Reshaping a Small Binder Against a DUF2889 Domain-Containing Protein

The target is a DUF2889 domain-containing protein from an unclassified member of the Desulfobulbaceae.

Target sequence: MSIFDKLDKTKIHTRQISTETYVVDEDYLLVEGVLKDDRTKVSRRSTGELISAGTIHHMVIRLLLKLPSLGIEDLEVEIISAPYPDCLETCEVMNGMKGVSISSGFSKKVRSMAGGPRGCAHLVSLLLAMGQAAFQGFWTHESTNTNQDNIYSEERLRFLEGTCWAWRRGGKLQQTLLEKIQL

Starting binder, a minibinder of 68 residues: QDQLRIRFHHEDGEPHVAAEVEPEDGREPPRVADFGRPDLARADAPIAALGLSPEQEELLRAALRLLR

Predicted starting complex, target first:
């Protein structure tokens, strides 16, 4: 029970972001991301027109990722709903992400290529979420391999180190992994 | 109401646009068109085959103009 359940509140908007990661073969993963914005009431476009309740953004990005670098081999943008025809102009800039690896600094690269007036804030938000999801999907893929030698390695430690508080340099998780590598 | 999906990708370094219309009646197959390197002078027949509303057609034609 949330402490906010007592409030008399009305939902006016929902944003959903979902991602799925698929194993394609031994060389590739596919990450599919979906962003959907729904309004529950009649609303006004920035240009003044009234529009019915419904979906105002429905966008998909698909990334084919090369293993193990997580380099973006191929990219597709799919638009199902957008509020203005000009929003489509931002889809082309997303193809500049082909060849970029999902690694340290990915967020900075995305923003530098497609941030602000250079792109769509919604597609950027989706792609950034997909970058984090790709890390989780990659670790899921690696963790389901039965090869015992991959569990404790300096390569795995370098990949995880500094990605979050739990994996901070000098933290308990780093110390645990370092001890297991020595065995 | 039928749903229009517009897809953007690059193939061999060239921009591509494809469209798919999912009928409201789920028993009918989707209608598709591929506009590789779109030529607006040749787009009328493929667009007409999609059976779009005027608003949907305006959106697809806007997407095709961006790739000139």
């Amino acid at each position: 029970m949330s402490i906010f359940d007592k409030l008399d509140k009305t939902k006016i908007h929902t944003r959903q972001i979902s991602t799925e990661t698929y194993v394609v073969d031994e060389d590739y993963l596919l990450v599919e991301g979906v962003l959907k914005d729904d309004r529950t009431k009649v609303s006004r476009r920035s240009t003044g027109e009234l529009i019915s309740a419904g979906t105002i953004h429905h966008m998909v990005i698909r990334l084919l990722l090369k293993l193990p670098s997580l380099g973006i081999e191929d990219l597709e943008v799919e638009i199902i709903s957008a509020p203005y025809p000009d929003c489509l102009e931002t889809c082309e800039v997303m193809n500049g992400m082909k060849g970029v690896s999902i690694s340290s600094g990915f967020s900075k690269k995305v923003r530098s290529m497609a941030g602000g007036p250079r792109g769509c804030a919604h597609l950027v938000s989706l792609l950034l979420a997909m970058g984090q999801a790709a890390f989780q999907g990659f670790w899921t893929h690696e963790s389901t391999n039965t090869n015992q030698d991959n569990i404790y390695s300096e390569e795995r430690l370098r990949f995880l180190e500094g990605t979050c508080w739990a994996w901070r340099r000098g933290g308990k998780l780093q110390q645990t992994l370092l001890e297991k590598i020595q065995l | 109401q039928d749903q229009l999906r517009i897809r953007f990708h690059h193939e061999d370094g060239e921009p591509h646009v494809a469209a798919e219309v999912e009928p409201e009646d789920g028993r009918e197959p989707p209608r598709v068109a591929d506009f590789g390197r779109p030529d607006l002078a040749r787009a009328d027949a493929p667009i007409a085959a999609l059976g779009l509303s005027p608003e949907q057609e305006e959106l697809l034609r806007a997407a095709l103009r961006l790739l000139r």

The structures described here were computed, and so was every effect on binding, judged from how a structure prediction model rated the interface; nothing was measured.

The first round made two edits in the binder's first strand, I6→Q and R7→K. The double variant was predicted to lose a great deal of affinity for the target, so the starting binder stayed the best design so far. In that binder, I6 paired backbone to backbone with the target's I79, while R7 lay against the target's E76 and E78 and formed a salt bridge with E78, despite the like charge of the target's R62 nearby. With the edits, the model could not settle the binder on the target. K7 keeps the positive charge, so a loss of charge cannot be the explanation, and the two edits were not separated.

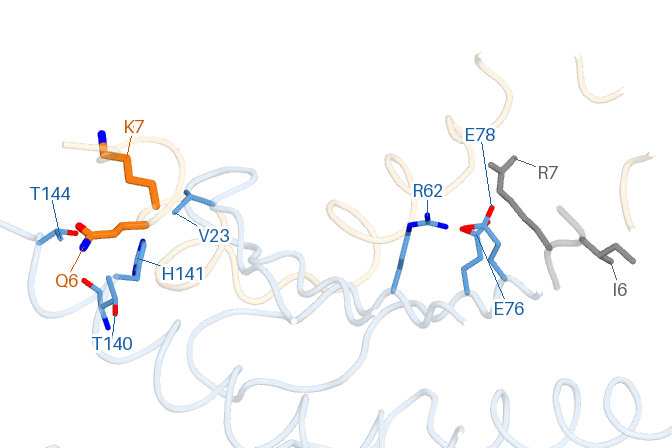
Close-up of the binder's R7→K and I6→Q, laid onto the earlier design's pose, with the old side chains gray, the new ones orange and the target's residues, including R62, E76 and E78, blue. Each close-up shows one of several predicted models, with close polar atoms joined by dashes; the description keeps to bonds found in a majority of the models.

The next round joined I6→Y in the first strand to L66→F in the binder's second helix. The complex formed with this variant was predicted to be far looser than with the best design so far, which was kept. I6 had supplied the backbone pairing with the target's I79, and L66 had rested on the target's E89. Neither contact could be placed reliably afterwards. Y is larger and more polar than I, which may have suited position 6 poorly, but L66→F changed at the same time.

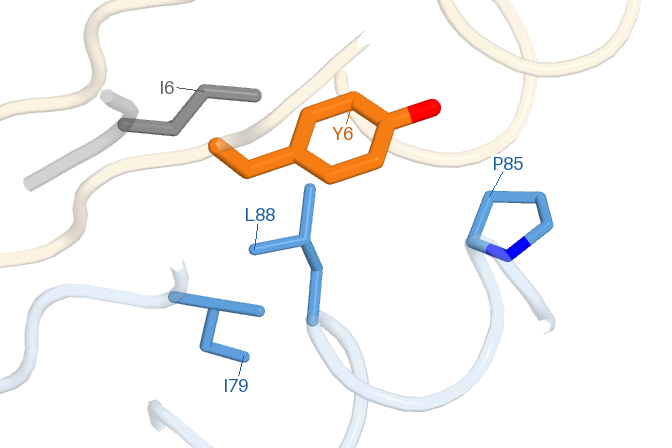
Close-up of the binder's I6→Y with the target's I79, P85 and L88.

Three edits came together in the following round: Q3→F and R5→W in the first strand, and A63→Y in the second helix. This variant was expected to come out far behind the best design so far, and none of the three was carried forward. Q3 had covered the target's I80. R5 had lain along the target's E78 and I80 with a salt bridge to E78, and A63 had only brushed the target's L88. No dependable arrangement replaced these. W cannot supply the positive charge that R5 offered to E78, a likely part of the loss, though the bulky Y63 and F3 may also have mattered.

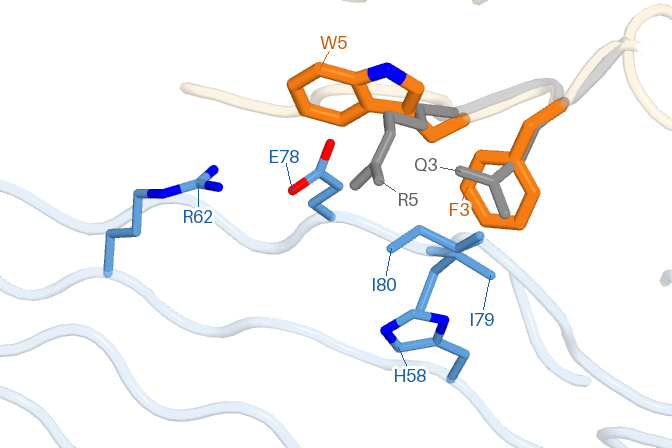
Close-up of the binder's R5→W and Q3→F, laid onto the earlier design's pose, with the target's H58, R62, E78, I79 and I80.

I6→M was then paired with L66→P. The prediction for affinity was sharply down, and the starting binder remained the reference. Once more the backbone pairing with the target's I79 and the helix contact with the target's E89 gave way to an uncertain placement. M is nonpolar like I, so polarity does not account for this result. P tends to disrupt helices, and position 66 lies in one, so that edit is a plausible culprit, though not an isolated one.

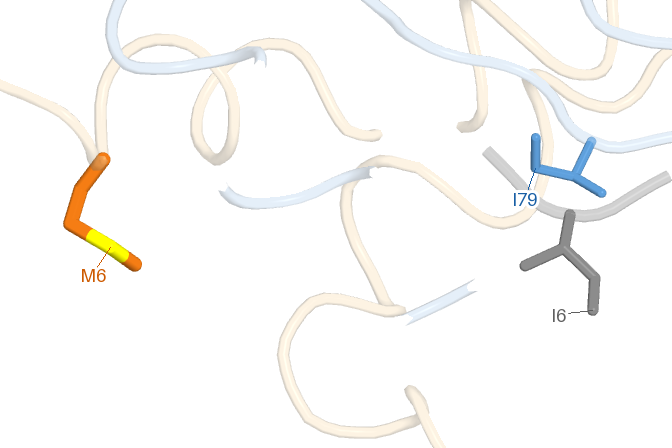
Close-up of the binder's I6→M, laid onto the earlier design's pose, with the target's I79.

Another round changed two neighbors in the first strand, L4→E and R5→N. As for this variant, the binder was predicted to end up binding much worse, and both edits were dropped. L4 had made only slight contact with the target's I79 and I80, while R5 carried the salt bridge to the target's E78. The model gave no trustworthy position for either replacement. The pair removes a positive charge and adds a negative one close to an acidic target residue, which probably hurt.

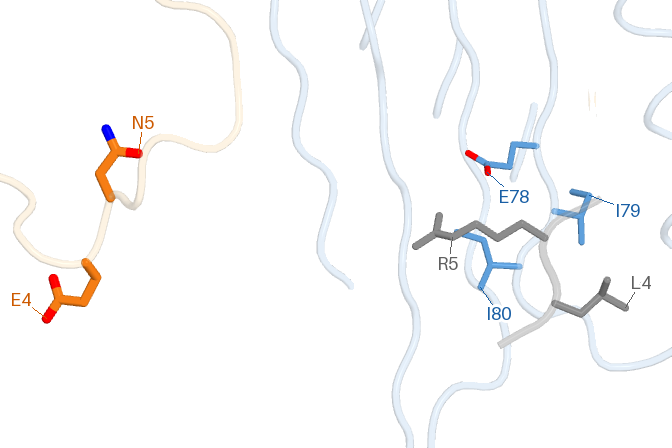
Close-up of the binder's R5→N and L4→E, laid onto the earlier design's pose, with the target's E78, I79 and I80.

The round after that combined L4→I, R7→Y and L59→F, the last of these in the second helix. With them, binding was predicted to be far weaker than for the best design so far, which did not change. This time the contacts could be read. I4 grazed the target's I79 and I80 just as L4 had. Y7 kept a hydrogen bond to the target's E78 but lost the salt bridge and the contact with E76. F59 moved off the target's L88 to lie on A82, Y84 and P85. Elsewhere, H10 gained a hydrogen bond to the target's N95, and L66 touched D86. The lost charge pairing at position 7 may have outweighed these gains.

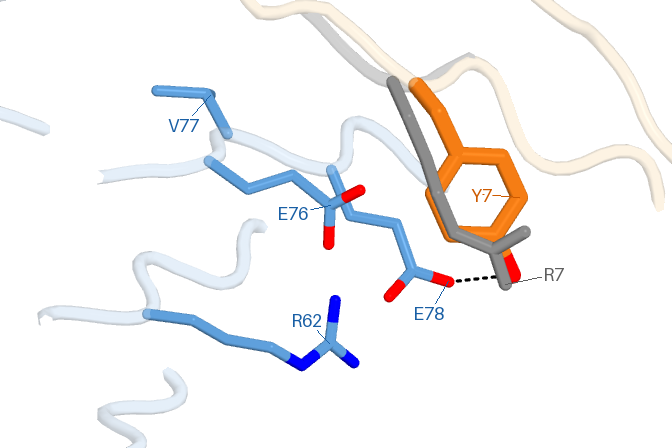
Close-up of the binder's R7→Y with the target's R62, E76, V77 and E78.

Next, both strand arginines became tyrosines, R5→Y and R7→Y. The double variant was predicted to lose affinity heavily, so both arginines were retained. Each had formed a salt bridge with the target's E78, and R7 had also rested on E76. No firm pose emerged for the tyrosines. Y is neutral at ordinary pH and cannot replace either charge pairing, which is the likeliest reason for the drop.

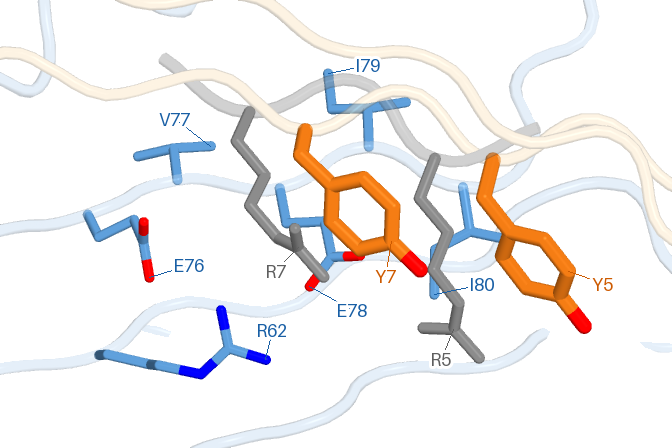
Close-up of the binder's R7→Y and R5→Y with the target's R62, E76, V77, E78, I79 and I80.

R7→K returned in the next round, now with L59→I in the second helix. The complex was predicted to be much looser than with the best design so far, and the starting residues were kept. R7 had been bonded to the target's E78, and L59 had sat against the target's P85 and L88. Neither new side chain could be located with confidence. Both edits preserve the general character of the residue, charged in one case and greasy in the other, so the contacts do not explain why the loss was so large.

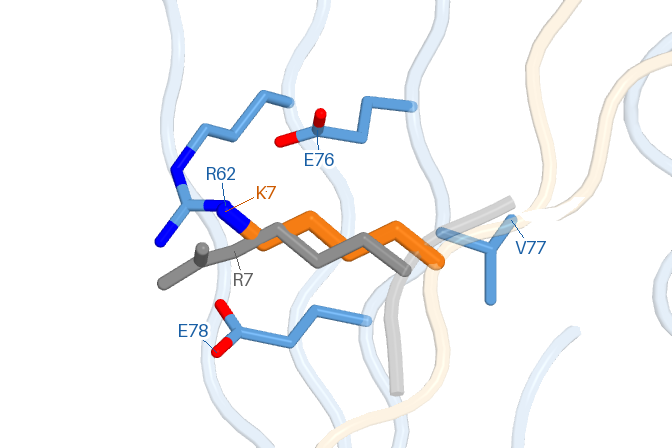
Close-up of the binder's R7→K with the target's R62, E76, V77 and E78.

The round that followed brought L4→F and H9→L in the first strand together with L66→K in the second helix. This variant was expected to fall far behind the best design so far, and it was set aside. L4 and H9 had been marginal, H9 just reaching the target's L75, E76 and N95, while L66 had rested on the target's E89. The model could not place the replacements. K66 would bring a positive charge near acidic E89, which looks favorable on paper, so the cause remains unclear.

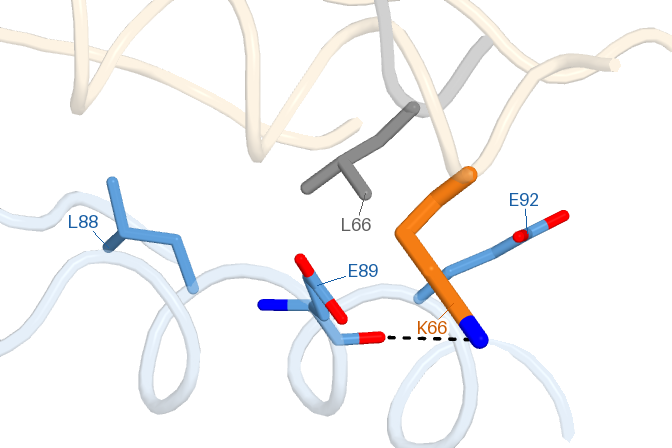
Close-up of the binder's L66→K with the target's L88, E89 and E92.

L4→I was then tried again, beside F8→N in the same strand and L67→I in the second helix. Predicted affinity fell steeply, and nothing was carried forward. F8 had paired through its backbone with the target's V77 and set its ring against the target's L88 and C91. L4 and L67 had contributed little, the latter only skimming the target's E92. No clear pose survived. Swapping a large aromatic ring for small, polar N probably cost nonpolar contact, although the three edits were not tested apart.

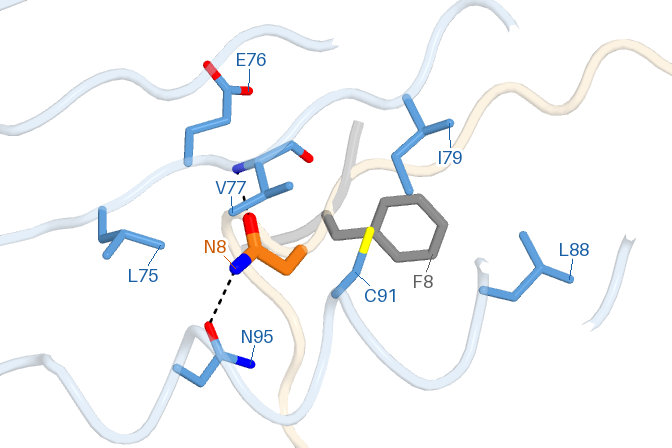
Close-up of the binder's F8→N with the target's L75, E76, V77, I79, L88, C91 and N95.

Two helix positions were enlarged in the next round, A62→L and L66→F. As for this pair, the binder was predicted to bind about as well as before, so the starting binder kept its place. A62 had barely met the target's P85, and L62 covered it properly. F66 held the contact with the target's E89 and added P85. The backbone of H10 also gained a hydrogen bond to the target's K98. The added bulk seems to have been tolerated without a clear benefit.

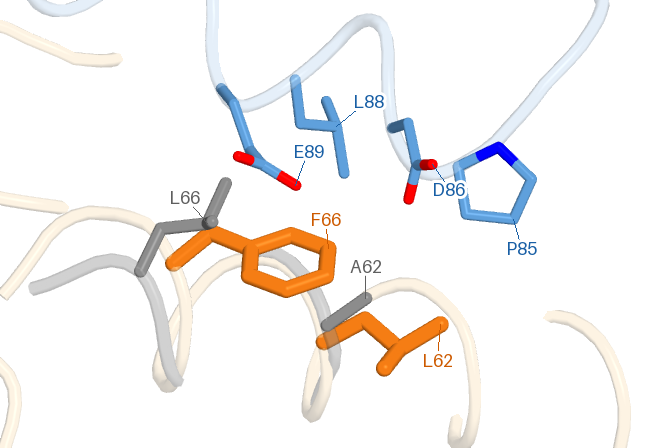
Close-up of the binder's L66→F and A62→L with the target's P85, D86, L88 and E89.

The following round edited H10→Y at the far end of the first strand and E58→A in the second helix. With both, binding was predicted to be stronger than for the best design so far, and this variant took over that role. H10 had hydrogen bonded to the target's E92 and rested on E92 and N95. The side chain of Y10 instead bonded to the backbone of the target's C91, its ring stayed on N95, and its own backbone bonded to K98. R68 gained contact with the target's E92, while F8 and L59 lost theirs with L88. Position 58 had no steady contact before or after. Y can both stack and hydrogen bond, which may have helped.

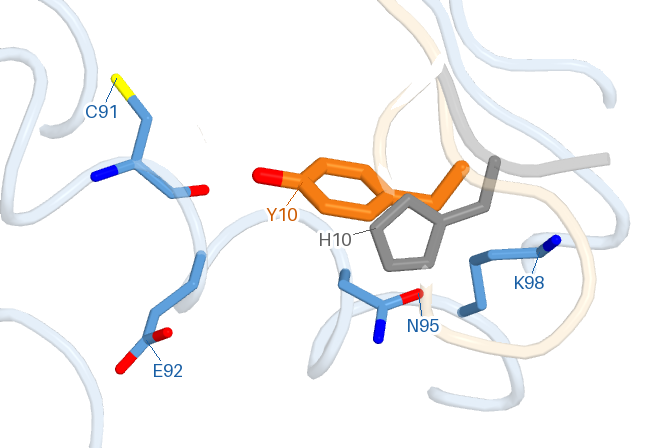
Close-up of the binder's H10→Y with the target's C91, E92, N95 and K98.

From that new reference, F8→Y was combined with E55→A in the second helix. The variant was predicted to lose affinity, so F8 and E55 were kept. Y8 repeated F8's contacts, namely the backbone pairing with the target's V77 and packing against V77 and C91. Position 55 met nothing steadily in either version, and R68 lost its contact with the target's E92. The added hydroxyl makes the ring more polar, which may sit less comfortably among nonpolar neighbors.

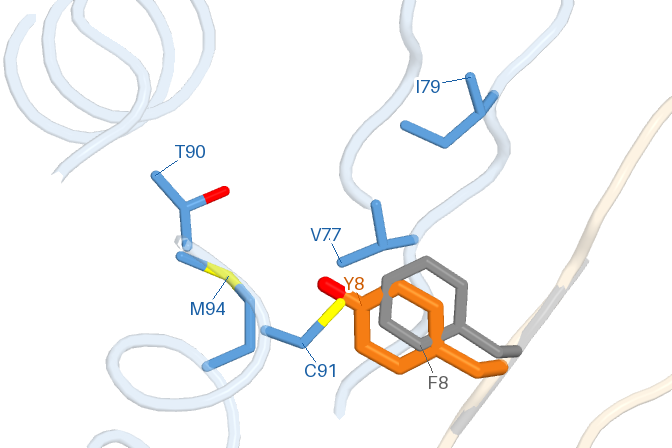
Close-up of the binder's F8→Y with the target's V77, I79, T90, C91 and M94.

Y10→V and R68→Y came next, the latter in the loop at the binder's end. The complex was predicted to be far looser than with the best design so far, and both edits were refused. Y10 had supplied the bonds to the target's C91 and K98 and the contact with N95, and R68 had lain on the target's E92. None of this was placed reliably afterwards. V has no side-chain group for hydrogen bonding, a likely handicap here, though R68→Y also removed a positive charge.

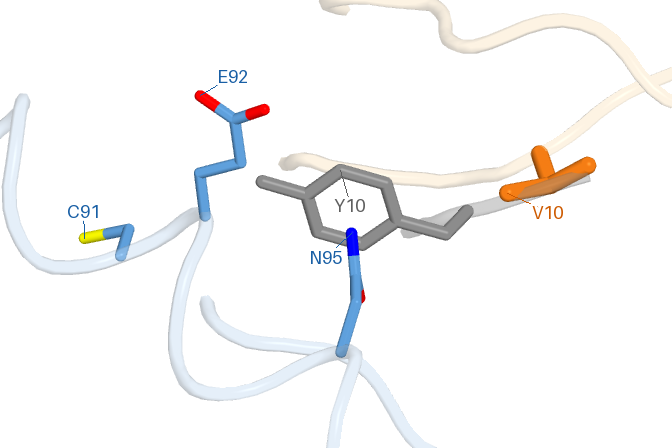
Close-up of the binder's Y10→V with the target's C91, E92 and N95.

Position 10 was then returned to its original residue, Y10→H, alongside S53→T in a loop. This variant was expected to come out level with the best design so far, which therefore still carried Y10 and S53. H10 gave up the bond to the target's C91 backbone but regained one to E92, packed against E92 and N95, and kept its backbone bond to K98. L59 recovered the target's L88, while R68 let go of E92. Position 53 had no steady contact. The exchange of one polar, aromatic residue for another appears roughly balanced.

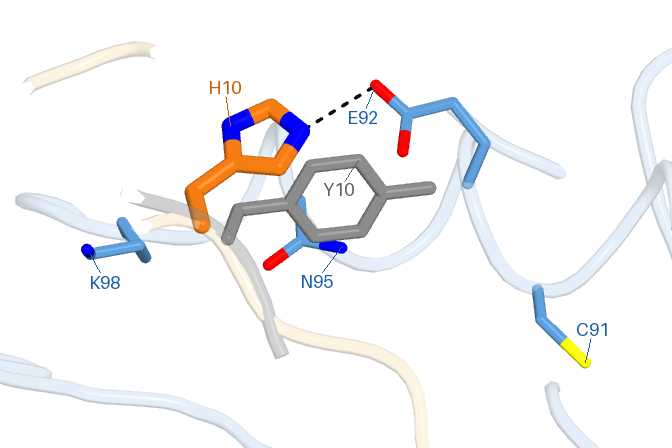
Close-up of the binder's Y10→H with the target's C91, E92, N95 and K98.

H9→V in the first strand was joined to A63→I in the second helix. Predicted affinity went down, and the earlier residues stayed. V9 lay more fully on the target's E76 than H9 had, and I63 packed against the target's I79 and L88, where A63 had only touched L88. R68 lost the target's E92. More contact did not mean better predicted binding; nonpolar V beside a charged glutamate may be a poor match.

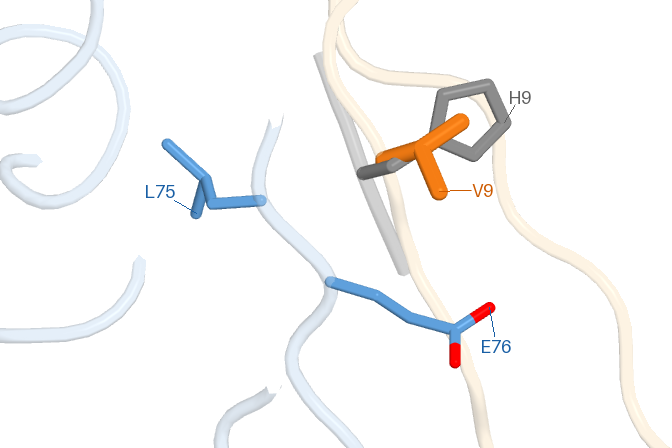
Close-up of the binder's H9→V with the target's L75 and E76.

Y10→H appeared again, this time with R42→G in a loop and L59→M in the second helix. As for this trio, the binder was predicted to bind better, and all three edits were carried forward. H10 bonded to the target's E92 and N95, in place of Y10's bonds to C91 and K98. M59 settled on the target's Y84, P85 and L88, where L59 had scarcely reached A82 and P85. I6 and A63 gained L88, and R65 formed a salt bridge with the target's E89; F8 lost V77 and R68 lost E92. Position 42 made no steady contact. Flexible, nonpolar M may fill the surface around P85 well, but its share was not isolated.

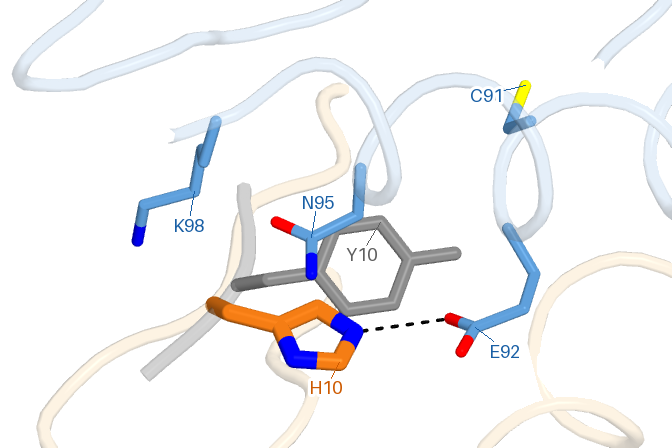
Close-up of the binder's Y10→H with the target's C91, E92, N95 and K98.

The next round set D34→E in the binder's third strand and L66→T in its second helix. With them, binding was predicted to be stronger than for the best design so far, and both edits were adopted. T66 kept the contacts L66 had made with the target's E89 and E92, and position 34 had no steady contact. F8 regained V77 and H10 packed on E92, while H10 lost its bond to N95 and H9 its hold on E76. T is more polar than L, which may suit a place beside two glutamates.

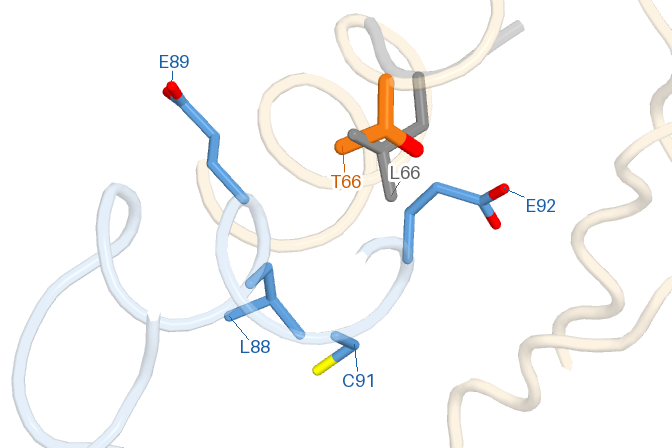
Close-up of the binder's L66→T with the target's L88, E89, C91 and E92.

That last variant was the best of the series, predicted to bind far better than the starting binder. It differs from the start by D34→E, R42→G, E58→A, L59→M and L66→T, with H10 back in place.

Final binder: QDQLRIRFHHEDGEPHVAAEVEPEDGREPPRVAEFGRPDLAGADAPIAALGLSPEQEAMLRAALRTLR

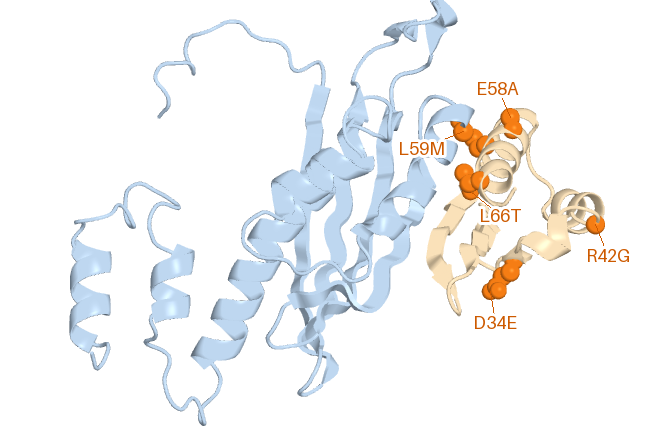
The whole final complex, with the target in pale blue, the binder in pale orange and the side chains that differ from the start as orange spheres.

Taken together, the predictions favor a binder whose first strand pairs with the target's strand around V77 and I79 while its second helix covers the target's P85, L88 and E89. In the strand, positions 5 and 7 face the acidic E76 and E78, and R is the residue to keep at both. Every replacement tried there came with a large predicted loss, including K at position 7, though always in company with other edits. Position 6 is best left as I, with the same caution. Position 8 favors F: N and Y both accompanied losses. Position 10 wants a side chain that is aromatic and can hydrogen bond, since H and Y both served near E92 and N95, whereas V came with a steep drop.

On the helix, M at position 59 accompanied a gain, while F and I appeared only in failing combinations. Position 66 is more permissive: T was part of an improvement and F was once part of a neutral result, but P and K appeared only in heavy losses. A small residue at position 63 seems prudent, because I and Y both came with declines, and extra bulk at position 62 brought no clear benefit. The things to avoid are giving up positive charge opposite E76 and E78, placing polar groups where F8 meets V77, L88 and C91, and assuming that more contact brings tighter predicted binding. The edits at 34, 42 and 58 touched nothing steadily, so their part in the predicted gains remains unknown.